Antibody Fv variants against KhpA

The target is the RNA-binding protein KhpA from Candidatus Levybacteria, possibly a single domain of it.

Target sequence: MKDKLVTLVKSIVEQEDKVEVEESSEGGVVNLTIKVDPEEIGKVIGKGGKVIKSLRNVMKIAAMKQNIKVFVNLAENPQ

Starting Fv, numbered sequentially along each chain: VH: EVQLQQSGAELVKPGASVKLSCTASGFNIKSYYIHWVKQRPEQGLEWIGRIYPKKGDTRYDPKFQGKATITADTSSNSAYLQVSSLTSEDTAVYYCARLSPQYLVLDYWGQGTSVTVSS VL: DIQMTQTTSSLSASLGDRVTISCRASQDADDLVNWYQQKPDGTVKLLIYYADVLQSGVPSRFSGSGSGTDYSLTISNLEQEDVATYFCQQFKKYPYTFGGGTKLEIK

The two are predicted to dock like this:
Amino acid sequence: MKDKLVTLVKSIVEQEDKVEVEESSEGGVVNLTIKVDPEEIGKVIGKGGKVIKSLRNVMKIAAMKQNIKVFVNLAENPQ
Amino acid sequence: EVQLQQSGAELVKPGASVKLSCTASGFNIKSYYIHWVKQRPEQGLEWIGRIYPKKGDTRYDPKFQGKATITADTSSNSAYLQVSSLTSEDTAVYYCARLSPQYLVLDYWGQGTSVTVSS
Amino acid sequence: DIQMTQTTSSLSASLGDRVTISCRASQDADDLVNWYQQKPDGTVKLLIYYADVLQSGVPSRFSGSGSGTDYSLTISNLEQEDVATYFCQQFKKYPYTFGGGTKLEIK
């Protein structure tokens, strides 16, 4: 799950080397937290939240194939 | 139901400190950022800072560095704001609010705690 | 720091009116702007996030718009319950900052 999300986020941002995804599990749910260069969080969110919604939908489908529940979160790290 | 219940009103003397509480129900604060916001009488809102209780890290507006201290206790599902060396400028309502990591928005606010500093 | 400016500090309108509250950022906020309603009793609610996304449970007569440095909140078909102070807020950079607020009254 983590590596798939890293690949997707790297295709959206310019500073690919600053992309990190933290993974944690609680109560049978996997939480993935996206970290990017603070100047690029707006690209990951997208206008009206459309990019982050699309990322969640793709990850939901991938998680269903493995019978797990996944949430995609954003790190609060503005400049 | 998500709620943030804040402690009751405080009447305090100049030079003292006050510690305000913010207790969450309907969610675990460990998984959210908790923010604190100040509103002086007849004025706008000022961001004080925030804590991420899972990691314990804090960020402050530089204007509040040394003046405000934000802490959390995950076992009581609570966050705290301590304001030190109180002056009349600290007379305000103090809000806590939850920031959802899904959207990075302050989606739920406490009811506010009034602090009055008088001699 | 990014400064958020609401040049109108108070506004008076009639029931059923359409009102627009403006907010200007001192630099590009990348649509990372929220709108809040503070009722007279002090209760604060999120109305709009990402400049134009309506929060769940908020009536559709509220809408947000804007980009770059210029943002606005529109309230259509004004109702008595809309008596409140409205704040914009940027969350692009720390410290987060709020506009000075626009107090809405029904005449």

Outcomes are computed from the interfaces of predicted structures, so nothing here is measured.

1. Heavy-chain K55E with light-chain Y50L ranks worse than the starting design, which remains the parent. In CDR-H2, K55 forms a salt bridge with target E22, although it also lies near target K35. Glutamate replaces that bridge with a like-charge pairing. In CDR-L2, Y50 lies against target I45 and G49, whereas the smaller leucine keeps only I45. Either charge repulsion or reduced packing could account for the loss.

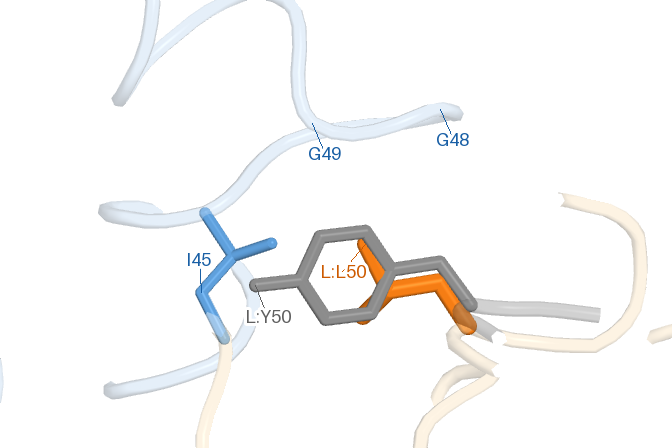
Light-chain Y50L beside target I45, G48 and G49, with the old side chain in gray, the new one in orange and target residues in blue. Only one of the repeated predictions is pictured each time, with dashes for its possible hydrogen bonds; the text goes by what most predictions agree on, which may be fewer bonds.

2. Light-chain D52N leaves computed binding about the same. Aspartate and asparagine at this CDR-L2 position both only graze target G48, which suggests that the charge matters little. Light-chain L32 gains contact with target I45, and light-chain Y50 with target G48, without evident benefit. The parent is kept.

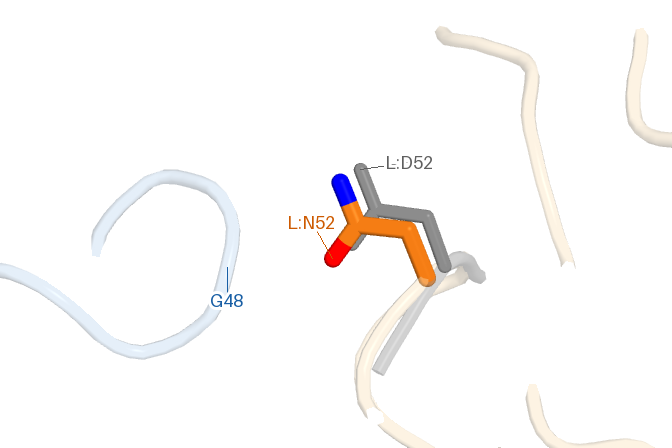
Light-chain D52N beside target G48.

3. With heavy-chain P101K and light-chain K93E, predicted affinity decreases sharply. In the parent, CDR-H3 P101 rests against target N73 and shares a backbone hydrogen bond with target L74, while CDR-L3 K93 brushes target E39 and P78. The variant cannot be placed reliably on the target, so its contacts are unknown. Losing proline may loosen the loop, and the new glutamate may repel target E39, but the effects cannot be separated. Neither edit is kept.

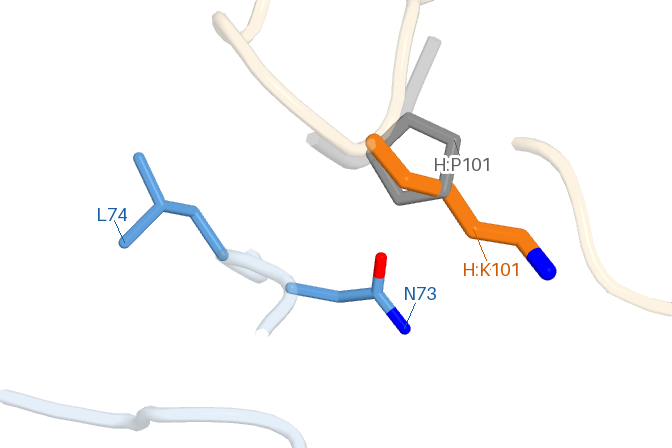
Heavy-chain P101K with target N73 and L74.

4. Light-chain D31N with light-chain K93R ranks better, and this variant becomes the parent. In CDR-L1, asparagine gives up the salt bridge that D31 makes with target K47. In CDR-L3, arginine turns a marginal contact with target E39 into a salt bridge, plausibly through its longer reach and broad guanidinium group. Heavy-chain R59 also gains a hydrogen bond to the backbone of target P78. The exchange appears favorable overall, although neither edit can be credited alone.

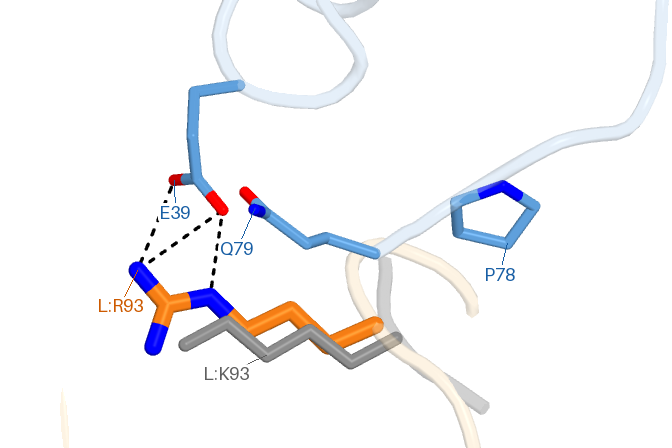
Light-chain K93R with target E39, P78 and Q79.

5. Heavy-chain L106M makes computed binding go up and is carried forward. Neither leucine nor methionine at this CDR-H3 position touches the target consistently, so the contacts do not explain the gain. The more flexible methionine might help the loop settle within the antibody.

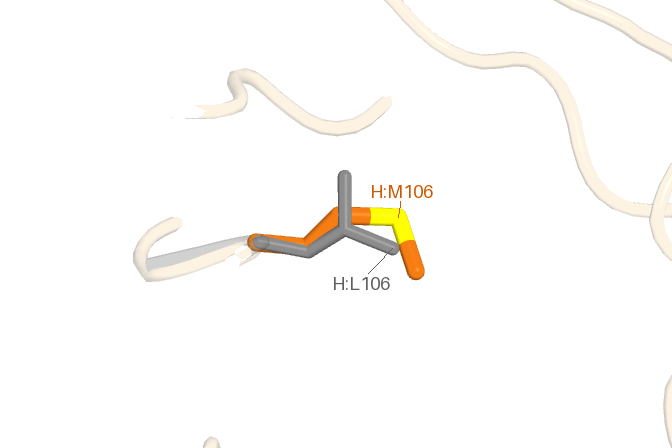
Heavy-chain L106M, with no target residue near enough to be drawn.

6. Light-chain D52N, now made in the updated parent, again ranks about the same and is not kept. Both side chains remain at the fringe of target G48. The matching result in two backgrounds suggests that this position is indifferent to acid versus amide.

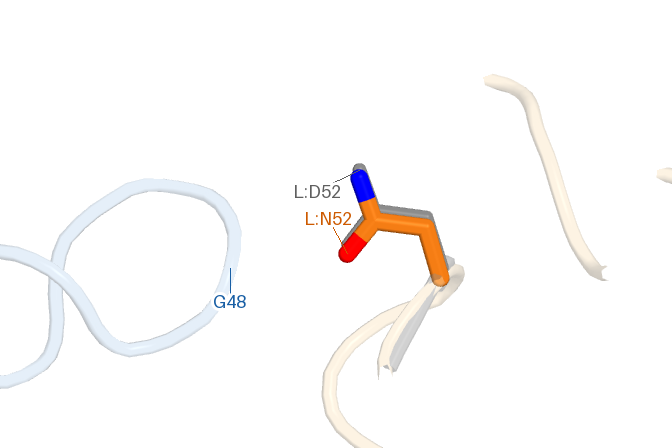
Light-chain D52N next to target G48.

7. Light-chain Y50D sends computed binding far down, and the parent stands. The parent's tyrosine covers target I45, G48 and G49, whereas the variant yields no dependable model of the complex. Glycines leave their backbone exposed, and together with isoleucine they offer a surface suited to a flat ring. A short, charged aspartate probably covers it poorly and is costly to remove from water.

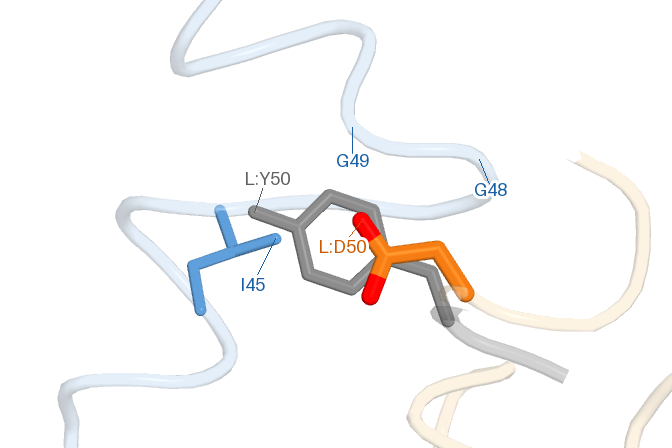
Light-chain Y50D with target I45, G48 and G49.

8. The variant combining heavy-chain Y103N and light-chain Y50R ranks far worse and is dropped. Its position on the target is too uncertain to assign contacts. In the parent, CDR-H3 Y103 only skims target R56, while light-chain Y50 covers the isoleucine and glycine patch. Losing the ring at light-chain position 50 is a plausible cause, consistent with the leucine and aspartate variants, but the heavy-chain edit may contribute.

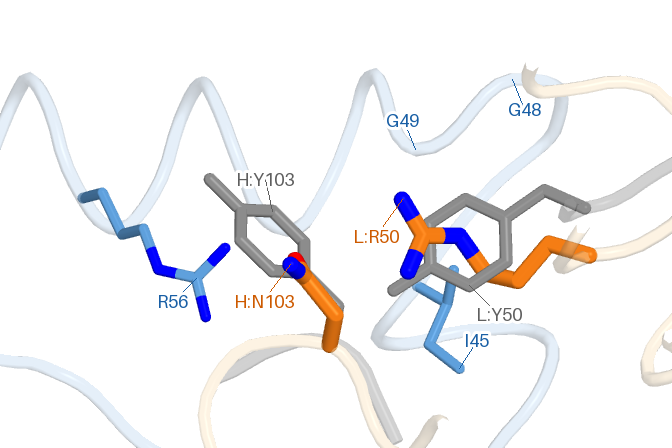
Light-chain Y50R and heavy-chain Y103N with target I45, G48, G49 and R56.

9. Heavy-chain R59L decreases predicted affinity, so arginine stays. This CDR-H2 arginine donates hydrogen bonds to target N77 and the backbone of target P78. Leucine makes neither and hardly reaches P78. Light-chain Y94 also loses its backbone hydrogen bond with target Q79, and light-chain Y96 loses contact with target P78. This end of the target seems to prefer a polar partner.

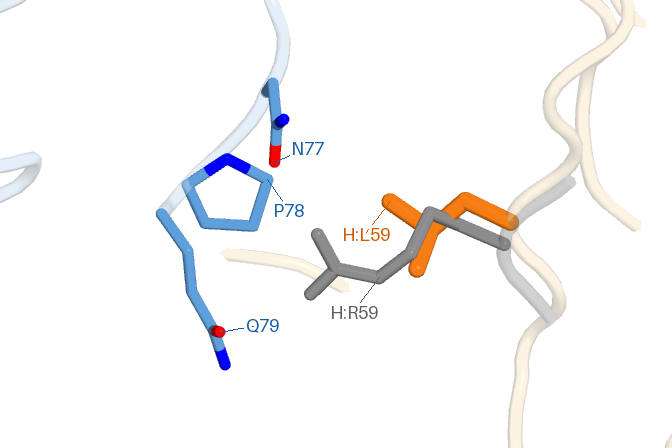
Heavy-chain R59L with target N77, P78 and Q79.

10. With light-chain L32F, computed binding goes down, and the parent is retained. The CDR-L1 leucine sits against target G42, and phenylalanine extends that contact to target I45. Heavy-chain Y103 also picks up target I52 and K53, but heavy-chain R59 loses its hydrogen bond to the target P78 backbone. The bulkier ring may shift the antibody in a way that the added packing does not repay.

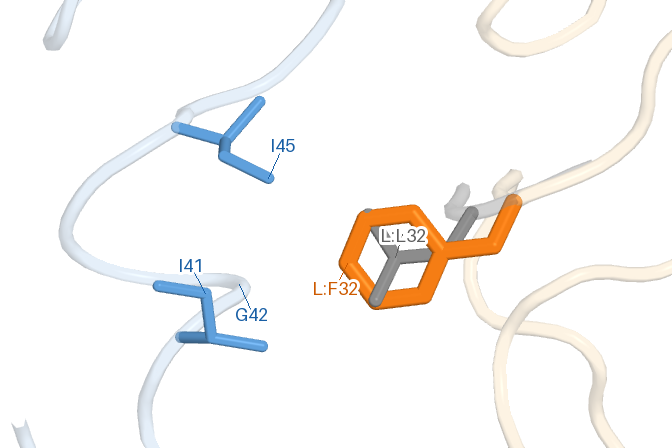
Light-chain L32F with target I41, G42 and I45.

11. Heavy-chain Y103T increases predicted affinity and enters the parent. The CDR-H3 tyrosine makes only glancing contact with target R56, and threonine is just as tenuously near target I45. No new interaction explains the improvement. A small, branched side chain may simply suit the loop better than a large ring with little to rest against.

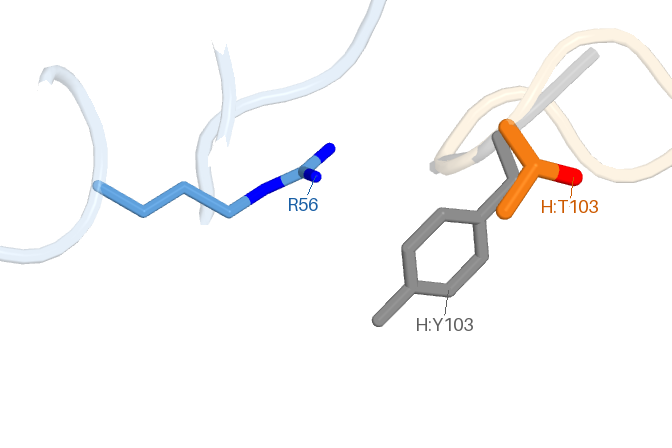
Heavy-chain Y103T with target R56.

12. Light-chain L32P ranks far worse and is discarded. Proline preserves the contact with target G42, and light-chain N31 now meets target K47. Elsewhere, heavy-chain R59 loses its hydrogen bond to target N77, light-chain Y94 its backbone bond with target Q79, and light-chain Y96 its contact with target P78. Proline restricts the backbone and lacks an amide hydrogen, so it may distort CDR-L1 and disturb the wider fit.

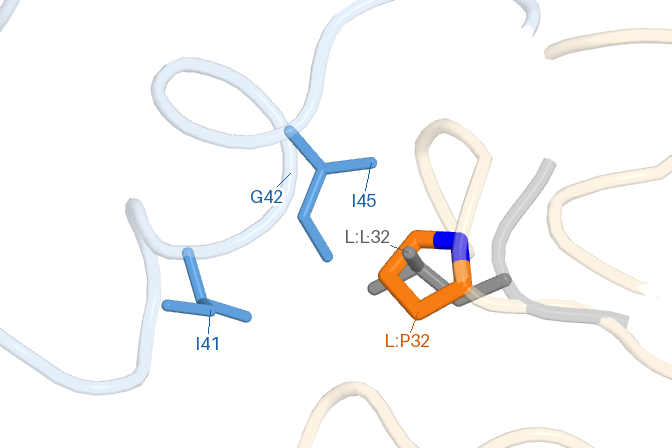
Light-chain L32P with target I41, G42 and I45.

13. After light-chain R93F, predicted affinity decreases. Phenylalanine still lies against target E39 but cannot form arginine's salt bridge. Because this edit is made alone, it supports the inference that the carboxylate is better served by a positive charge than by nonpolar bulk. The parent keeps arginine.

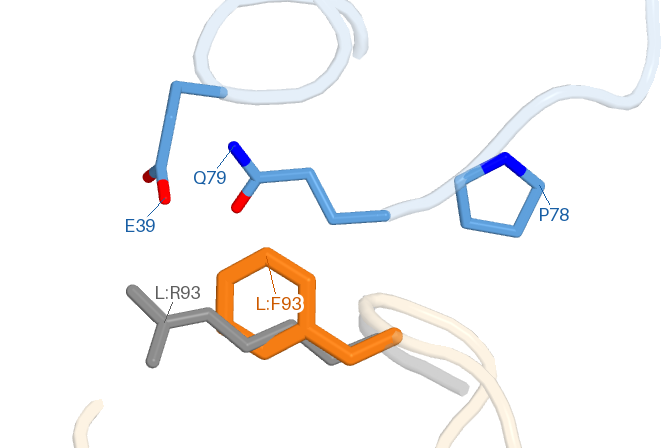
Light-chain R93F with target E39, P78 and Q79.

14. Heavy-chain R59Q with light-chain N31Y leaves predicted affinity essentially unchanged, and neither is adopted. Glutamine keeps a hydrogen bond to target N77 and adds one to its backbone. Tyrosine leans on target K47, where asparagine has no lasting contact. Light-chain Y94 gains target N77 but loses its backbone bond with target Q79, and both light-chain Y94 and Y96 lose target P78. These gains and losses may cancel.

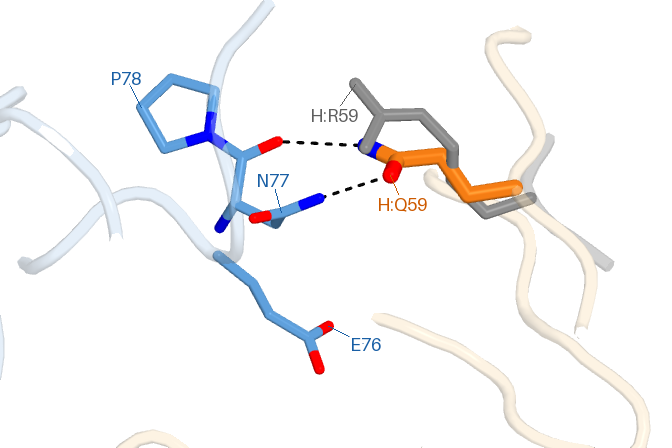
Heavy-chain R59Q with target E76, N77 and P78.

15. Light-chain V53D ranks worse, leaving the parent in place. In CDR-L2, valine fits against target G48, and aspartate trades that contact for a salt bridge with target K53. The new ion pair apparently fails to offset the lost nonpolar contact, perhaps because both charged groups must shed water to meet.

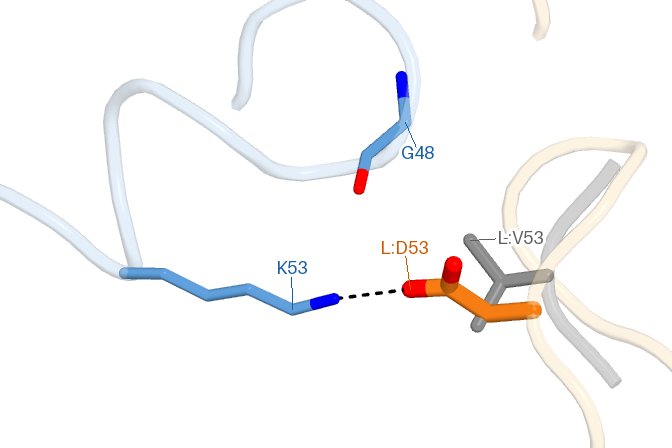
Light-chain V53D with target G48 and K53.

16. With light-chain N31S, computed binding holds about level, and the parent is unchanged. Neither residue engages the target steadily, so this CDR-L1 position appears to accept either small polar side chain.

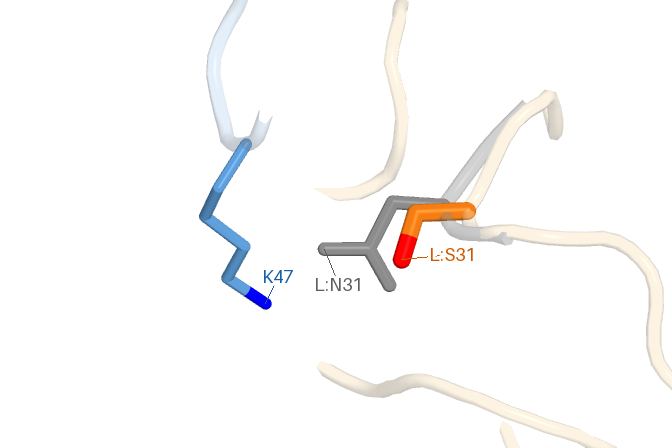
Light-chain N31S with target K47.

The best design is variant 11, which carries light-chain D31N and K93R with heavy-chain L106M and Y103T. It ranks far better than the start, and its interface is predicted with confidence.

Final Fv: VH: EVQLQQSGAELVKPGASVKLSCTASGFNIKSYYIHWVKQRPEQGLEWIGRIYPKKGDTRYDPKFQGKATITADTSSNSAYLQVSSLTSEDTAVYYCARLSPQTLVMDYWGQGTSVTVSS VL: DIQMTQTTSSLSASLGDRVTISCRASQDADNLVNWYQQKPDGTVKLLIYYADVLQSGVPSRFSGSGSGTDYSLTISNLEQEDVATYFCQQFKRYPYTFGGGTKLEIK

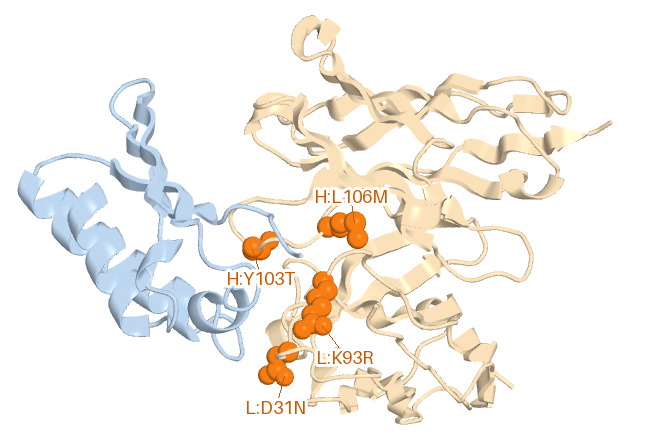
The final complex, with the target in pale blue, the binder in pale orange and side chains that differ from the start as orange spheres.

The predictions favor a binder that encloses target E76. Heavy-chain R50 supplies a salt bridge, heavy-chain Y33 and H35 and light-chain Y94 and Y96 supply hydrogen bonds, and heavy-chain L99 and L104 add nonpolar packing. None of these is edited, so their importance is inferred from the modelled contacts. Nearby, heavy-chain P101 pairs its backbone with target L74.

Around that center, the predictions favor an aromatic ring at light-chain 50 over target I45 and G49, valine at light-chain 53 against target G48, and leucine at light-chain 32 against target G42. They also favor arginine at light-chain 93 for target E39, a hydrogen-bonding side chain at heavy-chain 59 for target N77, and probably lysine at heavy-chain 55 for target E22. Heavy-chain T103 and M106 help without firm target contacts.

The edits to avoid put charge against the target's glycine-rich patch, proline or phenylalanine at light-chain 32, or nonpolar side chains at heavy-chain 59 or light-chain 93. Replacing heavy-chain P101 and placing acids beside target E22 or E39 also look unfavorable, although that evidence comes only from paired edits.